Nanobody designs against a Pontibacter N-acetyltransferase

The target was an N-acetyltransferase from Pontibacter, possibly a single domain of it: MEFLIRLATPQDMPWINAQYRTVQFQESELHHEIILLATNGGQPAGMGRLVKVSDEVLELGGMFVCEPYRGSGLARKLVKALLEKAGPKTIYCLPFAHLRAFYESCGFEPVADHASVPGKVLEKWTWCNQTYPDKTLLLTQQT

The starting nanobody, numbered sequentially along its chain: QVQLQESGGGLVQAGGSLRLSCAASGNINIREPMGWYRQAPGKEREFVAAIYSGGAAIYADSVKGRFTISRDNAKNTVYLQMNSLKPEDTAVYYCASGYARYWGQGTQVTVSS

Structure prediction before any mutation:
Amino acid sequence: MEFLIRLATPQDMPWINAQYRTVQFQESELHHEIILLATNGGQPAGMGRLVKVSDEVLELGGMFVCEPYRGSGLARKLVKALLEKAGPKTIYCLPFAHLRAFYESCGFEPVADHASVPGKVLEKWTWCNQTYPDKTLLLTQQT
Amino acid sequence: QVQLQESGGGLVQAGGSLRLSCAASGNINIREPMGWYRQAPGKEREFVAAIYSGGAAIYADSVKGRFTISRDNAKNTVYLQMNSLKPEDTAVYYCASGYARYWGQGTQVTVSS
Repeated sequence: MEFLIRLATPQDMPWINAQYRTVQFQESELHHEIILLATNGGQPAGMGRLVKVSDEVLELGGMFVCEPYRGSGLARKLVKALLEKAGPKTIYCLPFAHLRAFYESCGFEPVADHASVPGKVLEKWTWCNQTYPDKTLLLTQQT
Repeated sequence: QVQLQESGGGLVQAGGSLRLSCAASGNINIREPMGWYRQAPGKEREFVAAIYSGGAAIYADSVKGRFTISRDNAKNTVYLQMNSLKPEDTAVYYCASGYARYWGQGTQVTVSS
């Protein structure tokens, strides 16, 4: 398997957002987000996104890998590519708890001081824990 | 600033149906979810359902299969279709938006046995 990772185009968005709906995630829009699409032989294989919180803060999320490619290391390649696109910024992610080891292996760690977390990130984190059946973590990485 | 106005509450017999509506006005961020919460007497407010602008919906286990949330983005309005109502569904139902930043005044739903 050889994956090509590239910026999503407007033509990719109907497919991307159809997948997000199946996993009950917020849909993405190109004008507020950096979205990377992975393809294998021209076929979509997975994606992930960076959402701007502020000039200095991004949220990494929307990680989705198509079933045939799960366990292939694609999610890790997408996270690495997203972190490279982020540049020198503070990055938060709000993954479900069963994904802790994966995201920690990508350089994320639990937030030490919630008082330092932007209000919009805390608000979303709290909402996720009230809304989704799975527990949502609050992890961070400085680049 | 966002204002939320609920409507459609009332008294219904068990097994019946109600449809709640919530119209949002003001400086609405369409990318943020809208949803419903409820508070029964003597209990804490609890999540019922939420919906993103693209139609992805999330339900509390207690209402799955009985309640359906939907959204009209052009009208900034969210709906809750409540079927097979039980006395345990009796509560004040609140509309919320902006990751629960904004709240309506609530509408009473009473399900009689």

All structures and outcomes here are model predictions, not experimental measurements.

The first design put asparagine in place of the binder's Gly54 and leucine in place of Ala57, and ranked far lower than the starting nanobody, which remained the incumbent. These CDR2 residues had made backbone hydrogen bonds to the target's Arg21 and Gln24, respectively. Larger side chains may have crowded that close approach, though no reliable pose emerged to show it.

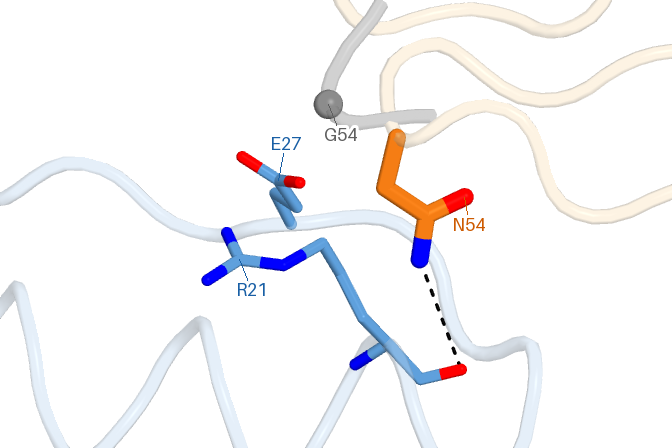
Asparagine in place of Gly54 near Arg21 and Glu27, with the old side chain gray, the new one orange and target residues blue. In every panel, a dashed line is a polar contact in that particular model; the text follows the consensus of the predictions, so the two can differ.

Lysine in place of Arg31, with isoleucine in place of Gly54, was predicted to be strongly deleterious. In CDR1, Arg31 had formed salt bridges with the target's Glu29 and Glu33. Lysine kept the charge but had fewer hydrogen-bond donors; with the pose uncertain, its effect could not be separated from isoleucine's.

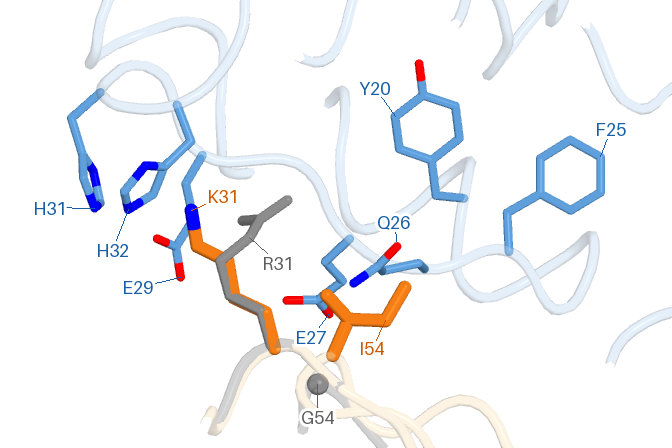
Lysine at 31 and isoleucine at 54, overlaid on the earlier pose near target Gln26, Glu27 and Glu29.

With aspartate in place of Tyr52 and leucine in place of Tyr99, predicted binding was much weaker. Tyr52 had lain against the target's Phe25, Gln26 and Trp127, and Tyr99, in CDR3, against Glu123, Lys124 and Trp127. The variant found no dependable pose, plausibly because both rings beside that tryptophan were gone.

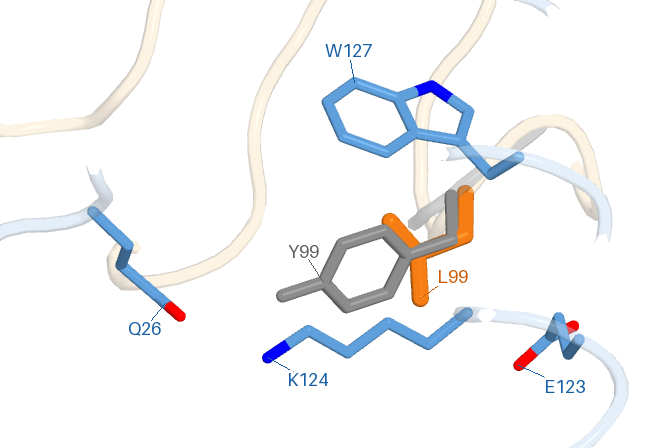
Leucine at 99, overlaid on the earlier pose near target Gln26, Glu123, Lys124 and Trp127.

Proline in place of Tyr52 and alanine in place of Gly54 came out far behind in the prediction. Proline only grazed the target's Tyr132, to which tyrosine had hydrogen-bonded, and position 54 lost its bond to Arg21. Binder residues 56 to 58 also lost contacts with Arg21 and Gln24, suggesting that CDR2 had loosened broadly.

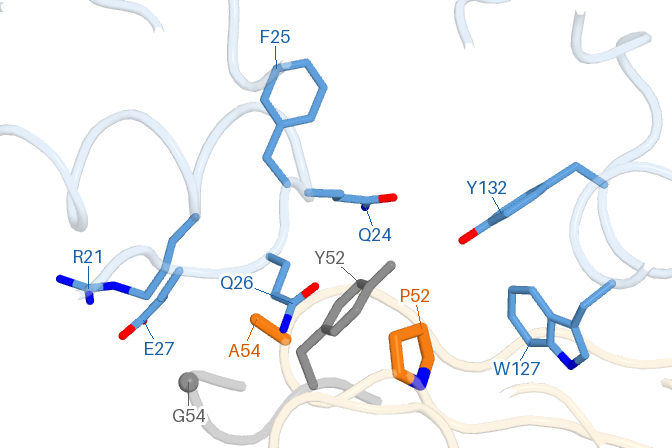
Proline at 52 and alanine at 54 near target Arg21, Gln24, Phe25, Trp127 and Tyr132.

Methionine in place of the binder's Glu32 and leucine in place of Ala56 were expected to hurt badly. Glu32 had merely brushed the target's Gln26, whereas Ala56 had rested on Arg21. Leucine may have been too large there, but the model could not place this variant with confidence.

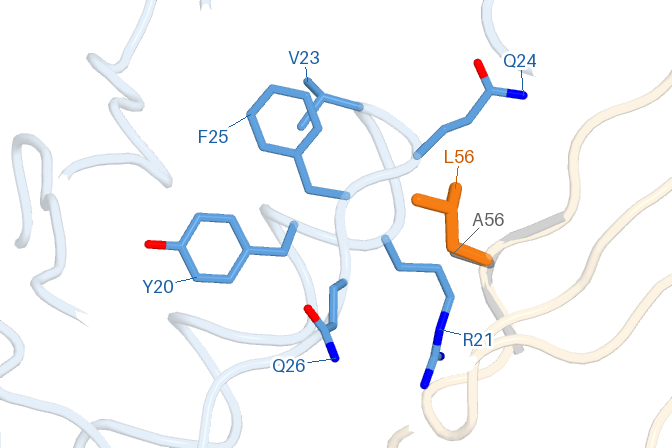
Leucine at 56, overlaid on the earlier pose near target Arg21, Gln24 and Phe25.

Threonine in place of Ala57 and glutamate in place of Arg101 ranked far lower. Threonine kept the backbone bond to the target's Gln24, though the binder's Ile58 lost contact with that residue. Arg101 had paired with the target's Glu123, and glutamate now set like charges side by side. That repulsion may have outweighed new salt bridges from the binder's Glu101 and Glu32 to Lys120.

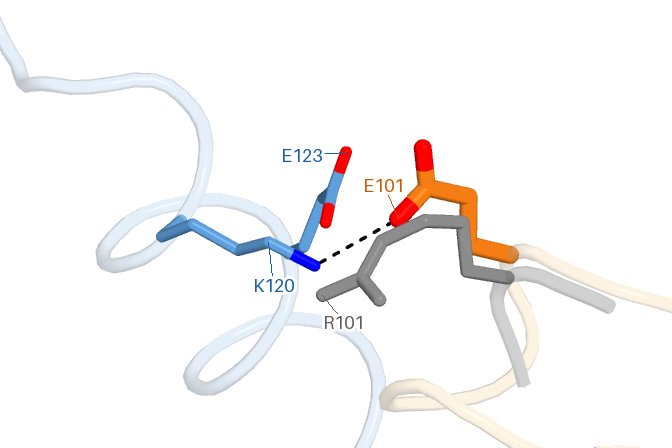
Glutamate in place of Arg101 near target Lys120 and Glu123.

Arginine in place of Ala50, with methionine in place of Tyr99, left predicted binding much weaker. Ala50 had lightly touched the target's Trp127 and Thr131, perhaps leaving little room for arginine, and methionine lacked the hydroxyl Tyr99 could offer to Gln26. No credible pose was available to test either idea.

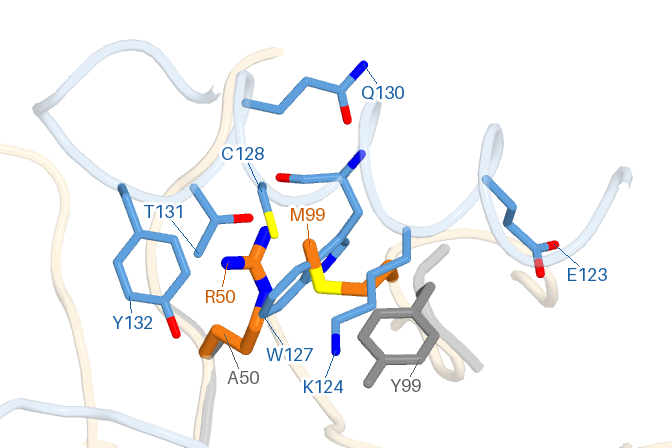
Arginine at 50 and methionine at 99, overlaid on the earlier pose near target Lys124, Trp127 and Thr131.

Tryptophan in place of the binder's Pro33 and valine in place of Tyr99 were predicted to be highly deleterious. Both original residues had pressed against the target's Trp127. The pose became uncertain, possibly because one of these neighbors grew too bulky while the other became too short.

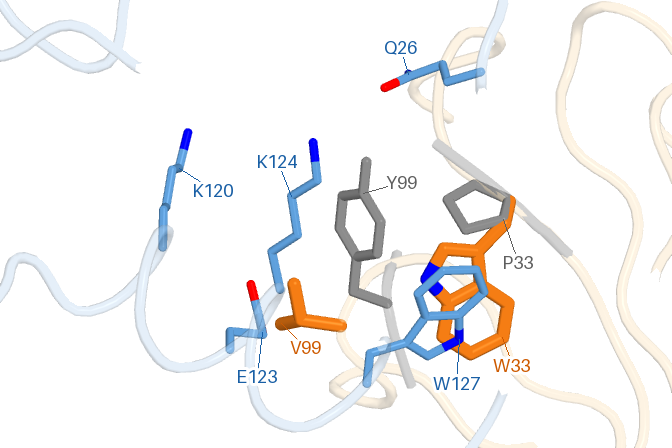
Tryptophan at 33 and valine at 99, overlaid on the earlier pose near target Glu123, Lys124 and Trp127.

A design with tryptophan in place of Ala56 and glutamate in place of Arg101 fell far behind in the prediction. It had no settled pose. Added bulk beside the target's Arg21 and a reversed charge beside Glu123 were both plausible causes.

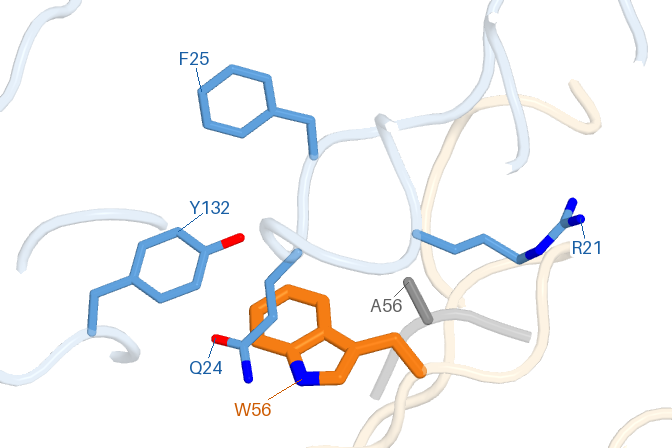
Tryptophan in place of Ala56 near target Arg21, Gln24 and Phe25.

Lysine in place of Gly54 and leucine in place of Ala57 ranked much lower. Lysine reached the target's Glu27, but the backbone bonds to Arg21 and Gln24 disappeared, as did the bond from the binder's Tyr52 to Tyr132 and Arg101's packing on Glu123. The new contact apparently could not repay those losses.

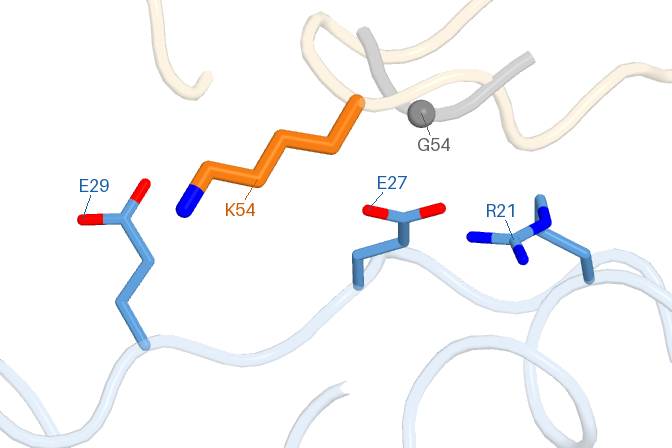
Lysine in place of Gly54 near target Arg21, Glu27 and Glu29.

Phenylalanine in place of Gly54, with glycine in place of Ala100, was expected to hurt severely. Ala100 had only skimmed the target's Trp127, and the variant gave no trustworthy pose. Every Gly54 replacement had fared poorly, hinting that the approach to Arg21 suited glycine, although none was tested alone.

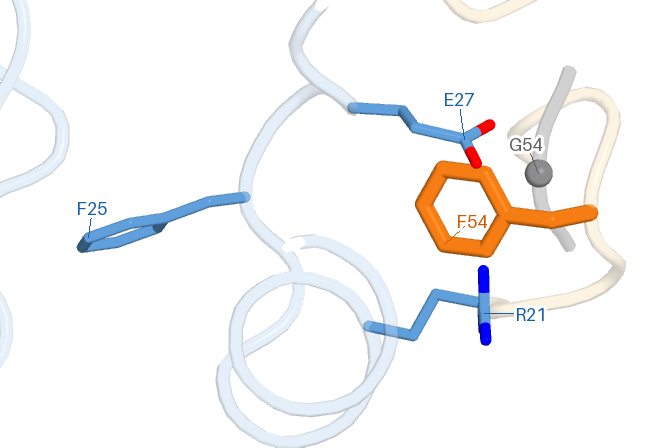
Phenylalanine in place of Gly54 near target Arg21, Phe25 and Glu27.

Predicted binding was also much weaker with histidine in place of Tyr99 and valine in place of Ala100. Histidine's smaller ring may have been unable to span the target's Gln26, Lys124 and Trp127 as tyrosine had. The pose was unresolved, and valine's share was unknown.

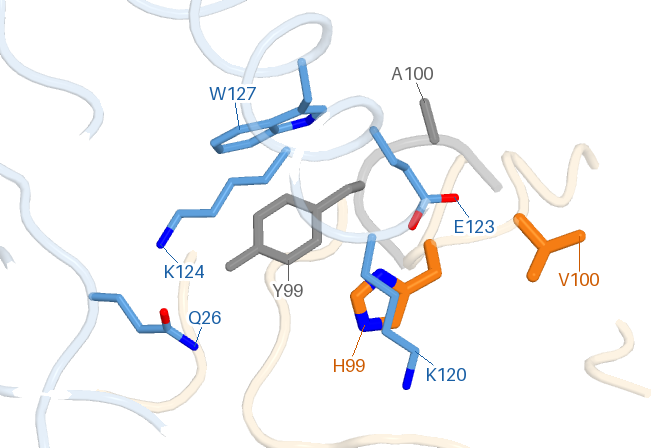
Histidine at 99 and valine at 100, overlaid on the earlier pose near target Gln26, Lys124 and Trp127.

Asparagine in place of Arg31 and valine in place of Ile58 ranked lower, leaving the starting nanobody as incumbent. Asparagine kept the backbone bond to the target's Gln26 and hydrogen-bonded to Glu29, but the salt bridges were gone. Valine retained Thr131 and Tyr132 while falling short of Gln24.

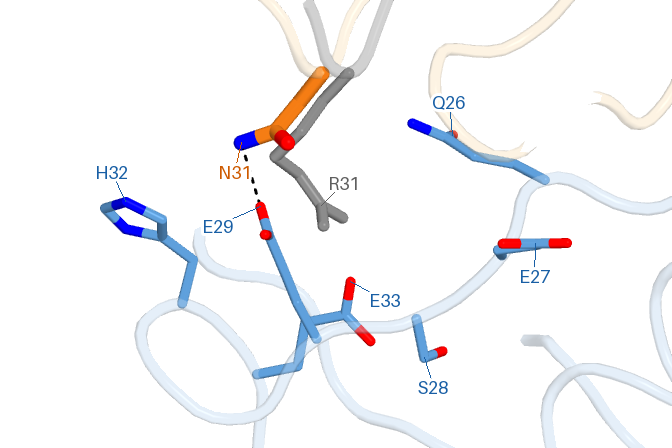
Asparagine in place of Arg31 near target Gln26, Glu29 and Glu33.

Arginine in place of Ser53 and phenylalanine in place of Ile58 were predicted to be beneficial, and this design became the incumbent. Serine had made no lasting contact, whereas arginine formed a salt bridge with the target's Glu27. Phenylalanine kept Gln24, Thr131 and Tyr132 and extended to Trp127. The binder's Ala50 also settled against Trp127 and Tyr37 bonded to Gln130, while Ala56 left Arg21. Charge pairing and fuller aromatic packing could both have contributed.

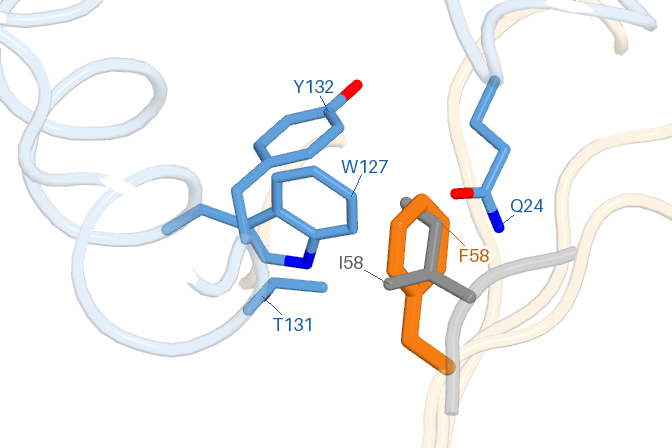
Phenylalanine in place of Ile58 near target Gln24, Trp127, Thr131 and Tyr132.

Phenylalanine in place of Tyr52 and leucine in place of Ala100 came out ahead in the prediction and were carried forward. The ring at 52 still lay against the target's Gln24, Phe25, Gln26 and Trp127, without the hydrogen bond to Tyr132. Leucine turned a glancing touch into packing on Thr126 and Trp127. Greater nonpolar coverage may have offset losing that bond and the one from the binder's Tyr37 to Gln130.

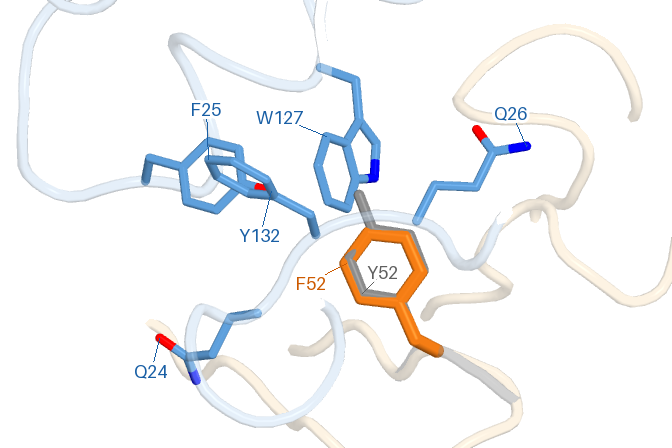
Phenylalanine in place of Tyr52 near target Gln24, Phe25, Gln26, Trp127 and Tyr132.

Aspartate in place of the binder's Asn29 and serine in place of Ile30 were expected to help, and joined the incumbent. Neither position had engaged the target steadily, and afterward only serine brushed its Glu29, so direct contacts did not explain the gain. The effect may have been indirect: the binder's Arg53 took over the Glu29 salt bridge from Arg31, which gained contact with the target's His32.

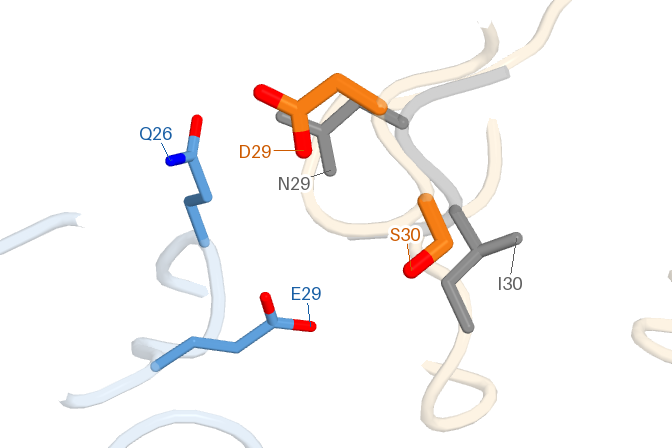
Aspartate at 29 and serine at 30 near target Gln26 and Glu29.

Serine in place of Arg31 and asparagine in place of Phe58 ranked far below the incumbent. Serine made only a backbone bond to the target's Gln26, giving up the Glu33 salt bridge and the surrounding packing. Asparagine lost Gln24 and Trp127, and the binder's Arg53 lost its pairing with Glu27. The shorter side chains seemed to weaken both the charged and aromatic patches.

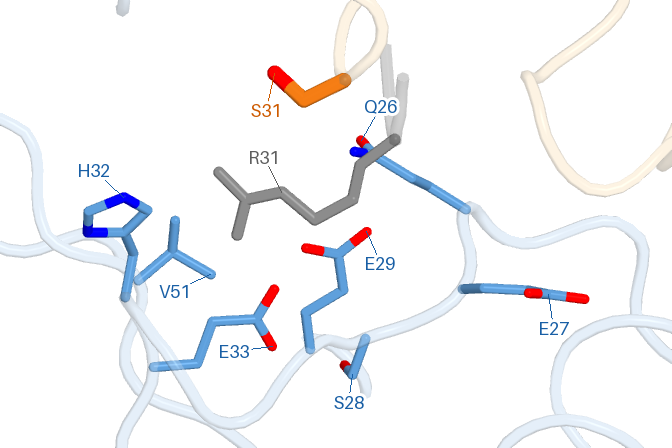
Serine in place of Arg31 near target Gln26, Glu29, His32 and Glu33.

Tryptophan in place of the binder's Glu32 and glutamine in place of Phe58 made predicted binding weaker, and were not kept. Tryptophan, like glutamate, hardly met the target's Gln26. Glutamine gained a hydrogen bond to Gln24 but surrendered Trp127 and Tyr132, and the binder's Ala50 also lost Trp127. A polar bond was apparently a poor trade for that packing.

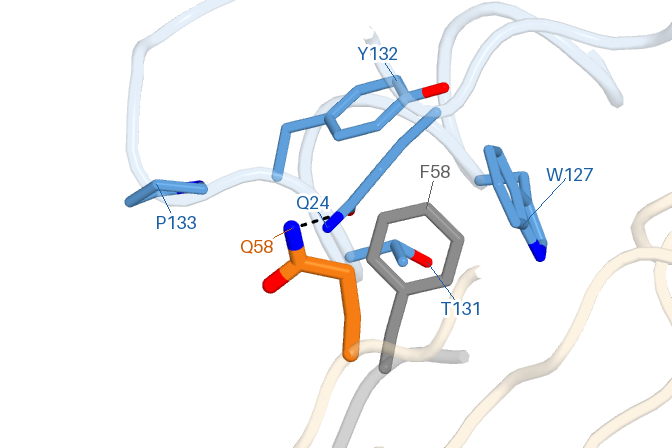
Glutamine in place of Phe58 near target Gln24, Trp127, Thr131 and Tyr132.

The best design overall carried Asp29, Ser30, Phe52, Arg53, Phe58 and Leu100. It ranked far higher than the start and had a confidently predicted interface.

Its sequence was: QVQLQESGGGLVQAGGSLRLSCAASGNIDSREPMGWYRQAPGKEREFVAAIFRGGAAFYADSVKGRFTISRDNAKNTVYLQMNSLKPEDTAVYYCASGYLRYWGQGTQVTVSS

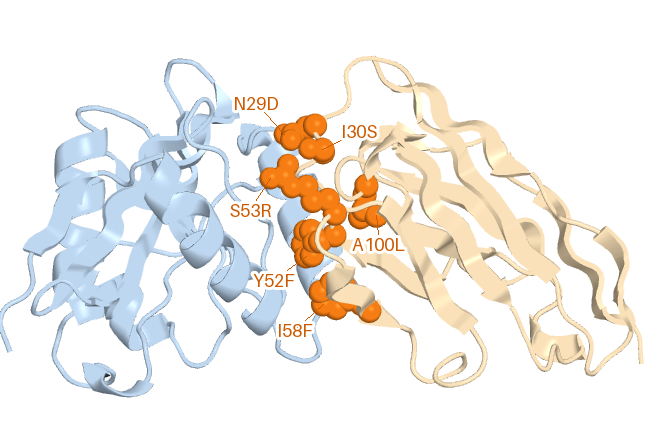
The final complex, with the target pale blue, the binder pale orange and side chains differing from the start as orange spheres.

The predictions favored surrounding the target's Trp127 with nonpolar and aromatic side chains: phenylalanine at binder positions 52 and 58, tyrosine at 99 and leucine at 100, beside the compact Pro33 and Ala50. They also favored arginines at 31 and 53 facing the target's acidic Glu27, Glu29 and Glu33, and at 101 facing Glu123. Small residues at 54, 56 and 57 suited the close approach to the target loop around Gln24, with Ala57 bonding to it through the backbone. Because replacements always came in pairs, each single-position preference remained an inference. On that footing, the predictions argued against enlarging Gly54, Ala56 or Ala57, replacing Arg31 or Tyr99, losing the ring at 52, putting a small or polar residue at 58, or placing a negative charge at 101.